Reading a minibinder on a cysteine methyltransferase, one edit at a time

Target, a cysteine methyltransferase from Candidatus Jorgensenbacteria, possibly one domain of it: MKKKLSFKEKVWTAAKFIPPGKVSTYKEISRIINQPQAFRAVGQALNKNKNLYPPKFSGKILAGEKIPCHRVIRSSGFIGGYVKGQREKIRILKKEGVQIKNCRIDLKRFCFIFGSKNIRRFGKLK
Starting binder, a minibinder of 66 residues: MTEAEMRGLLVRASIALHDLKQTPSRSELERVMELIREEVEKESPELARKYADDLQGVFDRVLNSN

Modelled complex:
Amino acid sequence: MKKKLSFKEKVWTAAKFIPPGKVSTYKEISRIINQPQAFRAVGQALNKNKNLYPPKFSGKILAGEKIPCHRVIRSSGFIGGYVKGQREKIRILKKEGVQIKNCRIDLKRFCFIFGSKNIRRFGKLK
Amino acid sequence: MTEAEMRGLLVRASIALHDLKQTPSRSELERVMELIREEVEKESPELARKYADDLQGVFDRVLNSN
């Protein structure tokens, strides 16, 4: 039987493609997974995930070690929560080169927004 | 084609392939993968090369879930 991705798995898949040294937002994750009104649930899926090691996949990014939950913040620029606490989130982000001041990140400099490329060939699958 | 567009493509492809009503055959998936590779190569040979393993990973994930 074919396994469909759960909501959490969609969120984790999107988060894995945020590059190091950048951040994205709960709202942007909800947008790219086609659940634009679910940004609160996105936060819960990321911030309460005690298992940072989802099932392994092939590919450099998908086969990566941890879900980078720390790279997802609020659209206001405020850091937000993290399973290991906000201080640890800040520490990891700073290590990746993200500048943080007063628990805020300059989204103009550091926000990653997934681009939209229209690939019509997916619509031809039956 | 930008990095952000390529990463968005990989996310959407991963979700869309798992949400199909019918499980495509291996040959159908390989055909779709080749069409996407050709389109990405046409737009940016550099990105096609850089993300080749990740694109394969998206399709392998679907194949291994069958």

The site on the target is a greasy patch with a basic rim. Phe17, Ile32, Ile33, Phe112, Phe114, Phe122 and Leu125 supply most of the grease, with Leu5, Phe57, Ile61 and Leu62 to one side. Lys2, Lys10, Lys117 and Arg121 supply positive charge. The binder has three helices, and the first does most of the work. Its Leu10 and Val11 lie against target Phe17, its Ala13 against target Phe122, and its Arg7 hydrogen-bonds to the backbone of target Phe17. Helices two and three add contacts at the edges, including a salt bridge from binder Glu43 to target Lys117.

The structures and the binding verdicts below are all computed; nobody has measured any of them. Each candidate is compared with the parent sequence, meaning the best design so far, and replaces it only if predicted to be better. Try to guess each answer before reading the result.

Weaker or stronger: the binder with p.Glu39Arg? In the parent sequence, Glu39 sits on helix two, where it packs against target Ile119 and forms a salt bridge with target Arg121.

Result: Neither, by prediction; the parent sequence stays. The new Arg39 gives up the salt bridge and rests on target Phe122 instead. Binder Arg12 gains a hydrogen bond to the backbone of target Ile32, while binder Ala13 loses its contact with Phe122. The lost salt bridge was probably worth little overall.

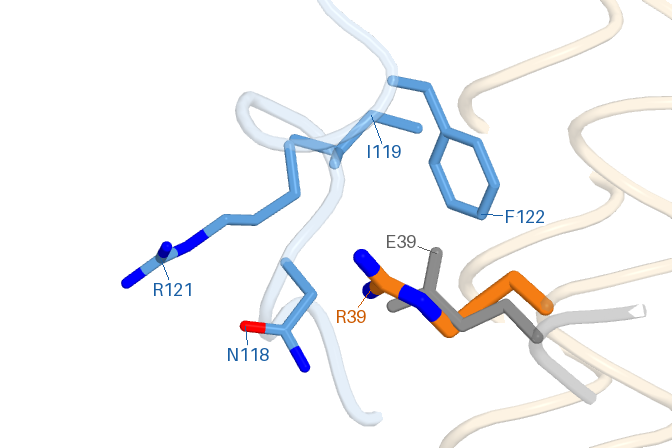
Close-up of p.Glu39Arg, with the old side chain in gray, the new one in orange, and target residues Ile119, Arg121 and Phe122 among those in blue. Throughout, dashed lines are the polar contacts of just the one model drawn; only those that persist from model to model count as bonds in the text.

Tell me whether the p.Ile15Trp variant gains or loses affinity for the target. Ile15 is on helix one of the binder, packed between target Lys10 and target Ile33.

Result: It is predicted to lose affinity, so the parent sequence stays. Trp15 actually touches more of the target: Leu5, Lys10, Thr13, Ile32 and Ile33. More contact does not mean a better fit, and the likely problem is that the large ring system is too bulky for this spot.

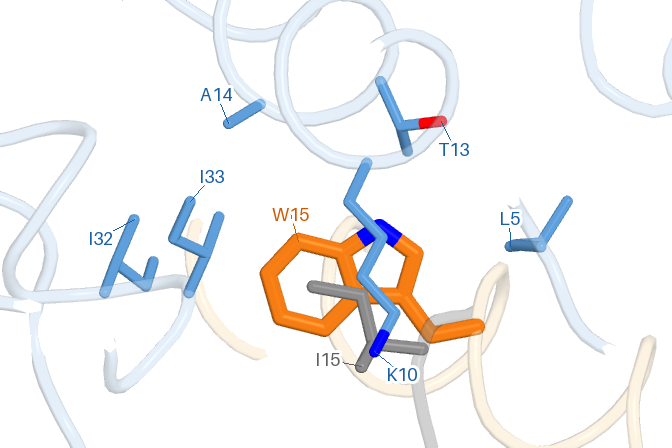
Close-up of p.Ile15Trp beside target residues Leu5, Lys10, Thr13, Ile32 and Ile33.

State how the p.Leu35Met substitution alters the interaction between the binder and the target. Leu35 lies on helix two and packs on target Arg121.

Result: The interaction is predicted to be unaltered, and the parent sequence stays. Met35 packs on the same arginine. Leucine and methionine are both nonpolar and similar in size, which probably explains the tie. Binder Arg61 also picks up a contact with target Gly59.

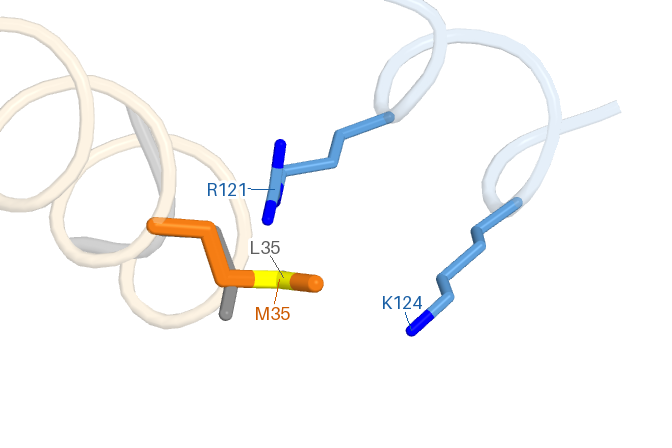
Close-up of p.Leu35Met beside target residues Arg121 and Lys124.

Would p.Gly8Leu make the binder better? Gly8 is on helix one, where it only just reaches target Ile32, Phe114 and Gly115.

Result: Probably not; the model rates it worse, and the parent sequence stays. Leu8 packs on those three residues and on Ser116, and binder Arg12 gains hydrogen bonds to the backbone of target Ile32 and to target Asn34. Yet binder Ala4 loses its backbone hydrogen bond with target Gly115, and binder Val11 loses target Ile32 and Phe114. The added bulk probably disturbs a close fit.

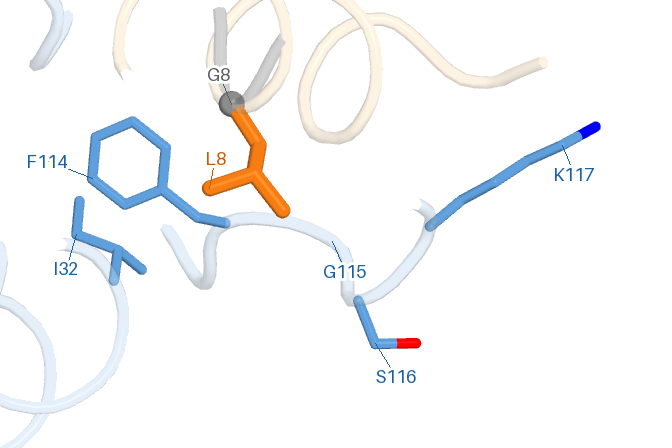
Close-up of p.Gly8Leu beside target residues Ile32, Phe114, Gly115 and Ser116.

Weaker or stronger: the binder with p.Ala13Pro? Ala13 is in the middle of helix one and packs on target Phe122.

Result: Weaker, and by a wide margin in the prediction; the parent sequence stays. The model finds no placement it can trust, so there are no new contacts to read. Proline is a well-known helix breaker, and damage to the main binding helix is the likely cause.

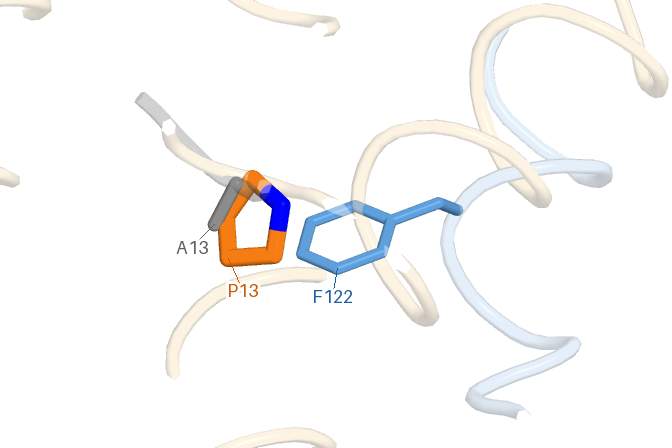
Close-up of p.Ala13Pro, with the variant laid onto the earlier design's pose, beside target residue Phe122.

Tell me whether the p.Arg61Lys variant gains or loses affinity for the target. Arg61 is on helix three and packs on target Phe57.

Result: Neither; the predicted affinity is unchanged, and the parent sequence stays. Lys61 packs on the same phenylalanine. Both side chains are long and positively charged, so one probably stands in for the other here.

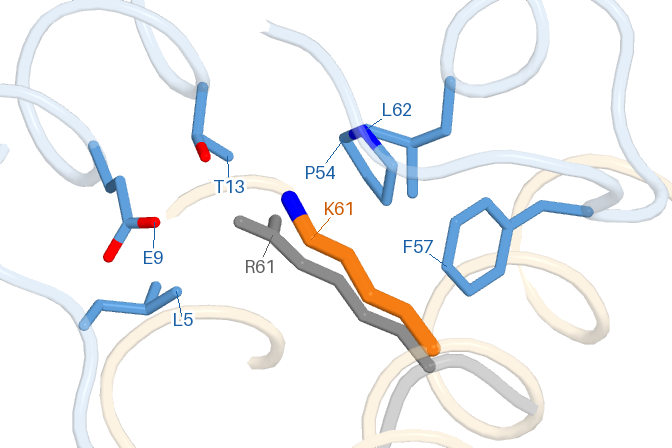
Close-up of p.Arg61Lys, with target residues Leu5, Glu9, Thr13 and Phe57 among those drawn.

State how the p.Arg7Gln substitution alters the interaction between the binder and the target. On helix one, the Arg7 side chain hydrogen-bonds to the backbone of target Phe17 and packs on target Phe17, Pro19, Phe112 and Phe114.

Result: The interaction is predicted to be greatly diminished, and the parent sequence stays. Gln7 keeps only the packing on Phe17 and Phe112; the hydrogen bond is gone. Glutamine is shorter and uncharged, so it probably cannot replace what the arginine does.

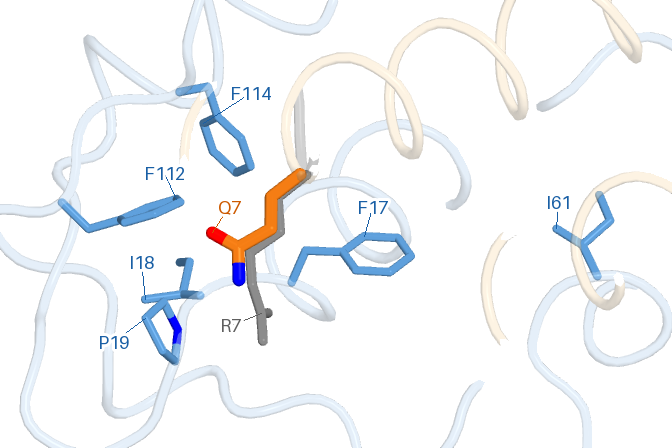
Close-up of p.Arg7Gln, with target residues Phe17, Pro19, Phe112 and Phe114 among those drawn.

Would p.Leu10Ser make the binder better? Leu10 is on helix one, packed on target Phe17.

Result: Probably not; it looks far worse in the prediction, and the parent sequence stays. The modelled complex has no reliable arrangement, so contacts cannot be compared. Serine is small and polar, and likely leaves the greasy Phe17 without a suitable partner.

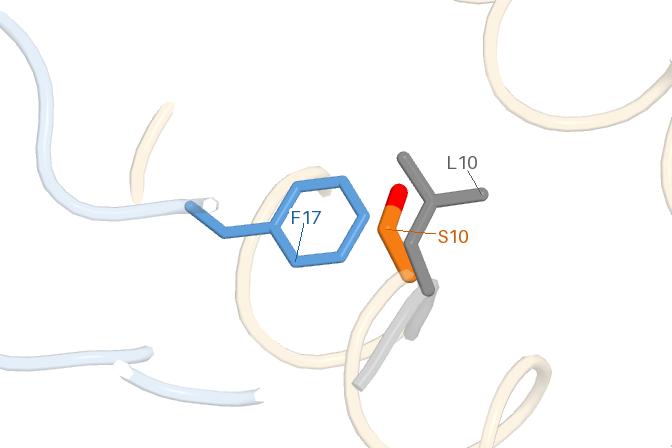
Close-up of p.Leu10Ser beside target residue Phe17.

Weaker or stronger: the binder with p.Glu39Gly? This is the helix two position seen earlier, where Glu39 packs on target Ile119 and pairs with target Arg121.

Result: Stronger, the model predicts, and this candidate becomes the parent sequence. Gly39 barely reaches Ile119, and the salt bridge is lost. The contacts do not explain the gain. They do agree with the arginine edit on one point: this salt bridge seems dispensable.

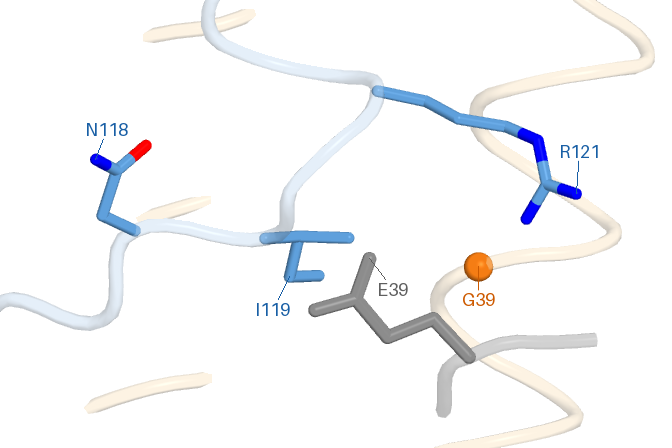
Close-up of p.Glu39Gly beside target residues Asn118, Ile119 and Arg121.

Tell me whether the p.Leu35Lys variant gains or loses affinity for the target. In the new parent sequence, which carries Gly39, Leu35 makes only slight contact with target Arg121.

Result: It is predicted to lose affinity, so the parent sequence stays. Lys35 has no steady contact, and the whole modelled pose shifts. Salt bridges from binder Asp19 to target Lys10 and from binder Glu43 to target Lys117 disappear, while binder Arg12, Ile15 and Arg37 find new contacts. The lost charge pairs may account for the drop, though with a moved pose the cause stays uncertain.

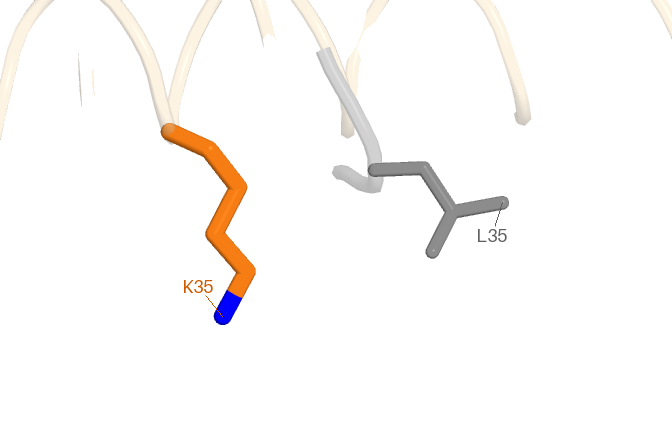
Close-up of p.Leu35Lys, with the old binder laid onto the new pose and no target residue close enough to be drawn.

State how the p.Ala4Gln substitution alters the interaction between the binder and the target. Ala4, near the start of helix one, packs on target Phe112 and shares a backbone-to-backbone hydrogen bond with target Gly115.

Result: The prediction is that the interaction is unaltered, and the parent sequence stays. Gln4 keeps both contacts, and its side chain adds a hydrogen bond to the backbone of target Ile113. Binder Arg12 also gains contacts with Gly115 and Ser116. The extra polar contacts evidently bring no predicted benefit.

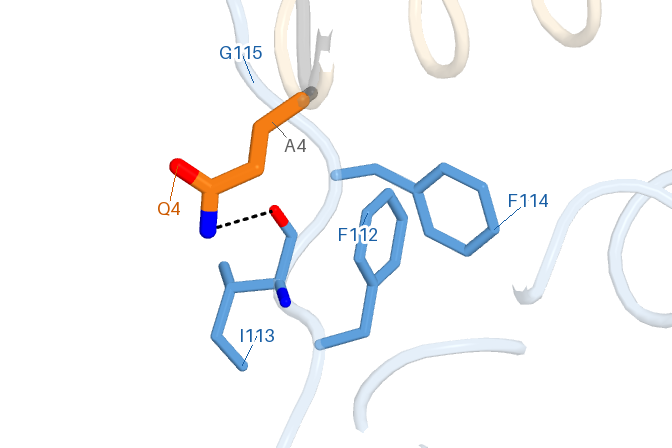
Close-up of p.Ala4Gln beside target residues Phe112, Ile113, Phe114 and Gly115.

Would p.Asp60Tyr make the binder better? Asp60 is on helix three and hydrogen-bonds to target Ser58.

Result: Probably not; it is predicted to be worse, and the parent sequence stays. Tyr60 holds no steady contact with the target, and the neighboring binder Arg61 loses its hydrogen bond to target Thr13. Losing two polar contacts without replacement is the likely reason.

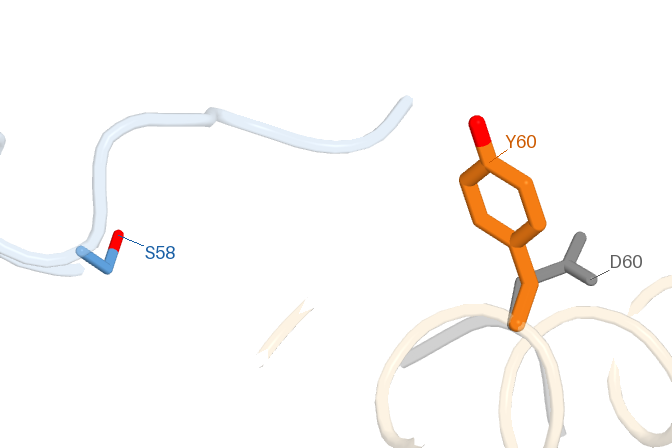
Close-up of p.Asp60Tyr beside target residue Ser58.

Weaker or stronger: the binder with p.Arg7Lys? Arg7 still hydrogen-bonds to the backbone of target Phe17 and packs on target Phe17, Pro19, Phe112 and Phe114.

Result: Weaker, according to the model, though the drop is smaller than with glutamine; the parent sequence stays. Lys7 keeps the hydrogen bond and most of the packing but loses Pro19. Elsewhere, binder Glu5, Val11 and Asp54 each lose a contact, and binder Arg61 gains a salt bridge with target Glu9. Positive charge probably helps at this position, but lysine does not fully stand in for arginine's larger head group.

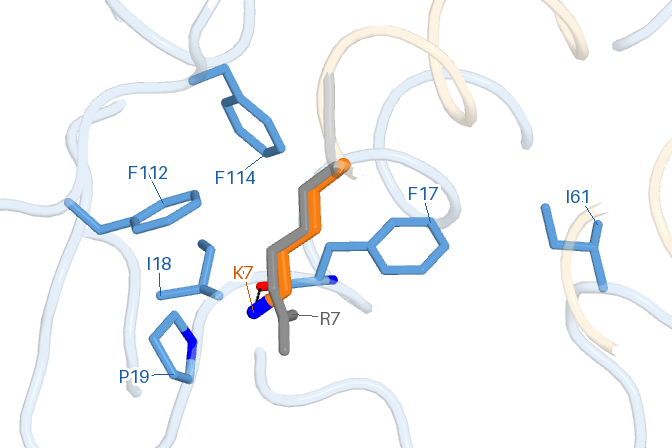
Close-up of p.Arg7Lys, with target residues Phe17, Pro19, Phe112 and Phe114 among those drawn.

Tell me whether the p.Asn66Tyr variant gains or loses affinity for the target. Asn66 is the binder's final residue, in a loose tail that just brushes target Met1 and Lys2.

Result: Neither; affinity is predicted to be unchanged, and the parent sequence stays. Tyr66 now packs on Lys2. A contact at the very end of the chain is probably too peripheral to count for much.

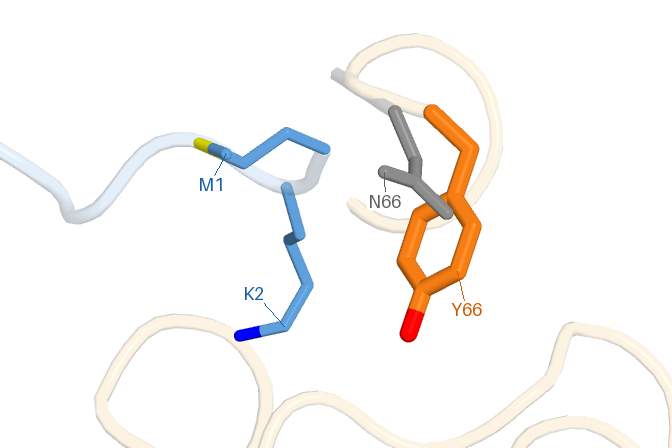
Close-up of p.Asn66Tyr beside target residues Met1 and Lys2.

State how the p.Arg61Trp substitution alters the interaction between the binder and the target. In the parent sequence, Arg61 on helix three packs on target Leu5 and Phe57 and hydrogen-bonds to target Thr13.

Result: The interaction is predicted to be enhanced, and this candidate becomes the parent sequence, now carrying both Gly39 and Trp61. Trp61 keeps Leu5 and Phe57 and adds Ile61 and Leu62. The hydrogen bond to Thr13 is gone, and binder Asp54 no longer touches Ile61. A large aromatic side chain probably suits this greasy corner better than a charged one.

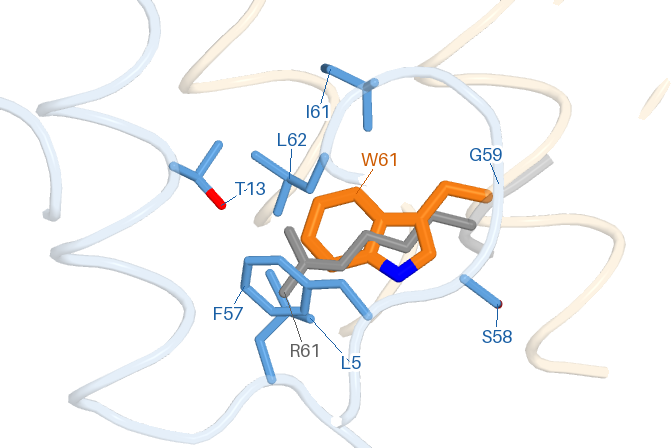
Close-up of p.Arg61Trp, with target residues Leu5, Phe57, Ile61 and Leu62 among those drawn.

Would p.Leu35Lys make the binder better? The edit is a repeat, but the parent sequence now has Trp61, and Leu35 packs on target Arg121.

Result: Probably not; it looks unchanged in the prediction, and the parent sequence stays. Lys35 comes only marginally near target Phe122. The earlier loss does not recur in this background, so the position is probably not a strong contributor in itself.

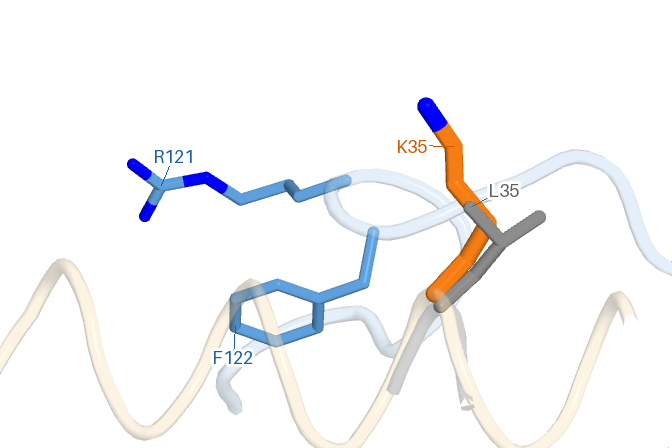
Close-up of p.Leu35Lys beside target residues Arg121 and Phe122.

Weaker or stronger: the binder with p.Val11Phe? Val11 is at the center of helix one, packed on target Ala14, Phe17, Ile32 and Phe114.

Result: Weaker, with a large predicted drop; the parent sequence stays. No dependable pose emerges, so the new contacts are unknown. Phenylalanine is greasy too, which points to size: the ring is probably too big for a space that valine fills.

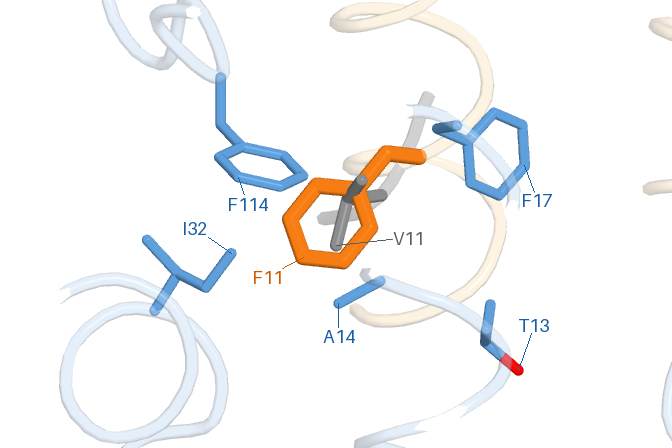
Close-up of p.Val11Phe beside target residues Thr13, Ala14, Phe17, Ile32 and Phe114.

Tell me whether the p.Ala4Gln variant gains or loses affinity for the target. This edit also returns in the newer parent sequence, where Ala4 again packs on target Phe112 and shares the backbone hydrogen bond with target Gly115.

Result: Neither; the model predicts unchanged affinity, and the parent sequence stays. Gln4 keeps both contacts and adds packing on target Ile113, while binder Leu17 loses its backbone hydrogen bond to target Lys2. As before, the position appears tolerant.

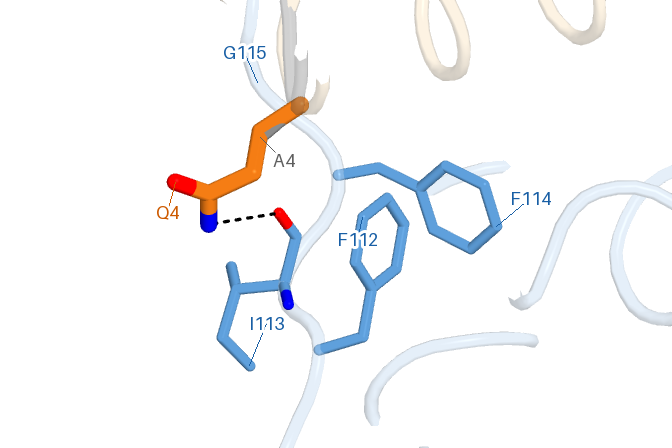
Close-up of p.Ala4Gln in the later parent sequence, beside target residues Phe112, Ile113, Phe114 and Gly115.

The best design overall carries two edits, p.Glu39Gly and p.Arg61Trp, and is predicted to bind better than the starting binder.
Final binder: MTEAEMRGLLVRASIALHDLKQTPSRSELERVMELIREGVEKESPELARKYADDLQGVFDWVLNSN

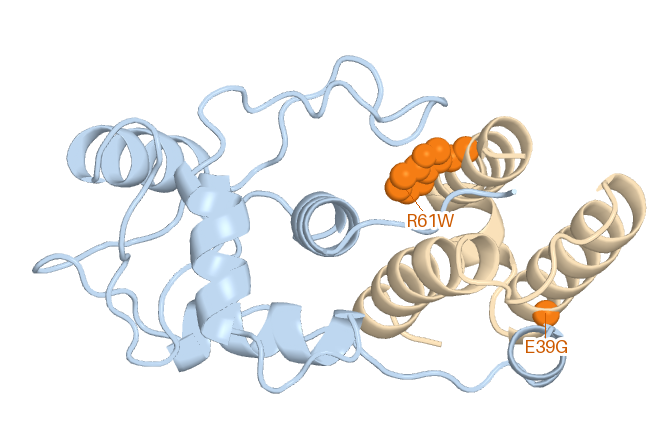
The whole final complex, with the target in pale blue, the binder in pale orange, and the side chains that differ from the start as orange spheres.

What does this target want from a binder? The predictions favor an intact first helix with a closely fitted greasy face. Position 10 should stay nonpolar and fill space against target Phe17, since serine fails there. Position 11 wants something greasy but no larger than valine, as far as phenylalanine can show. Position 15 prefers isoleucine to tryptophan, and position 8 prefers glycine to leucine. Proline should be kept out of position 13. Position 7 wants arginine: lysine is predicted to be worse, and glutamine much worse.

On helix three, the predictions favor a broad aromatic at position 61, facing target Leu5, Phe57, Ile61 and Leu62, and an aspartate kept at position 60, where tyrosine is the only alternative tried. On helix two, glycine at position 39 is favored for reasons the contacts do not reveal. Positions 4, 35 and 66 offer little to gain from the edits tried, although lysine at 35 did look harmful in one background. The salt bridges from binder Asp19 to target Lys10 and from binder Glu43 to target Lys117 remain in the final model. Neither was edited directly, but acidic residues facing the basic rim are sensible to keep. Above all, avoid judging an edit by the number of contacts it adds: tryptophan at 15 and leucine at 8 both touch more of the target, and both are predicted to bind worse.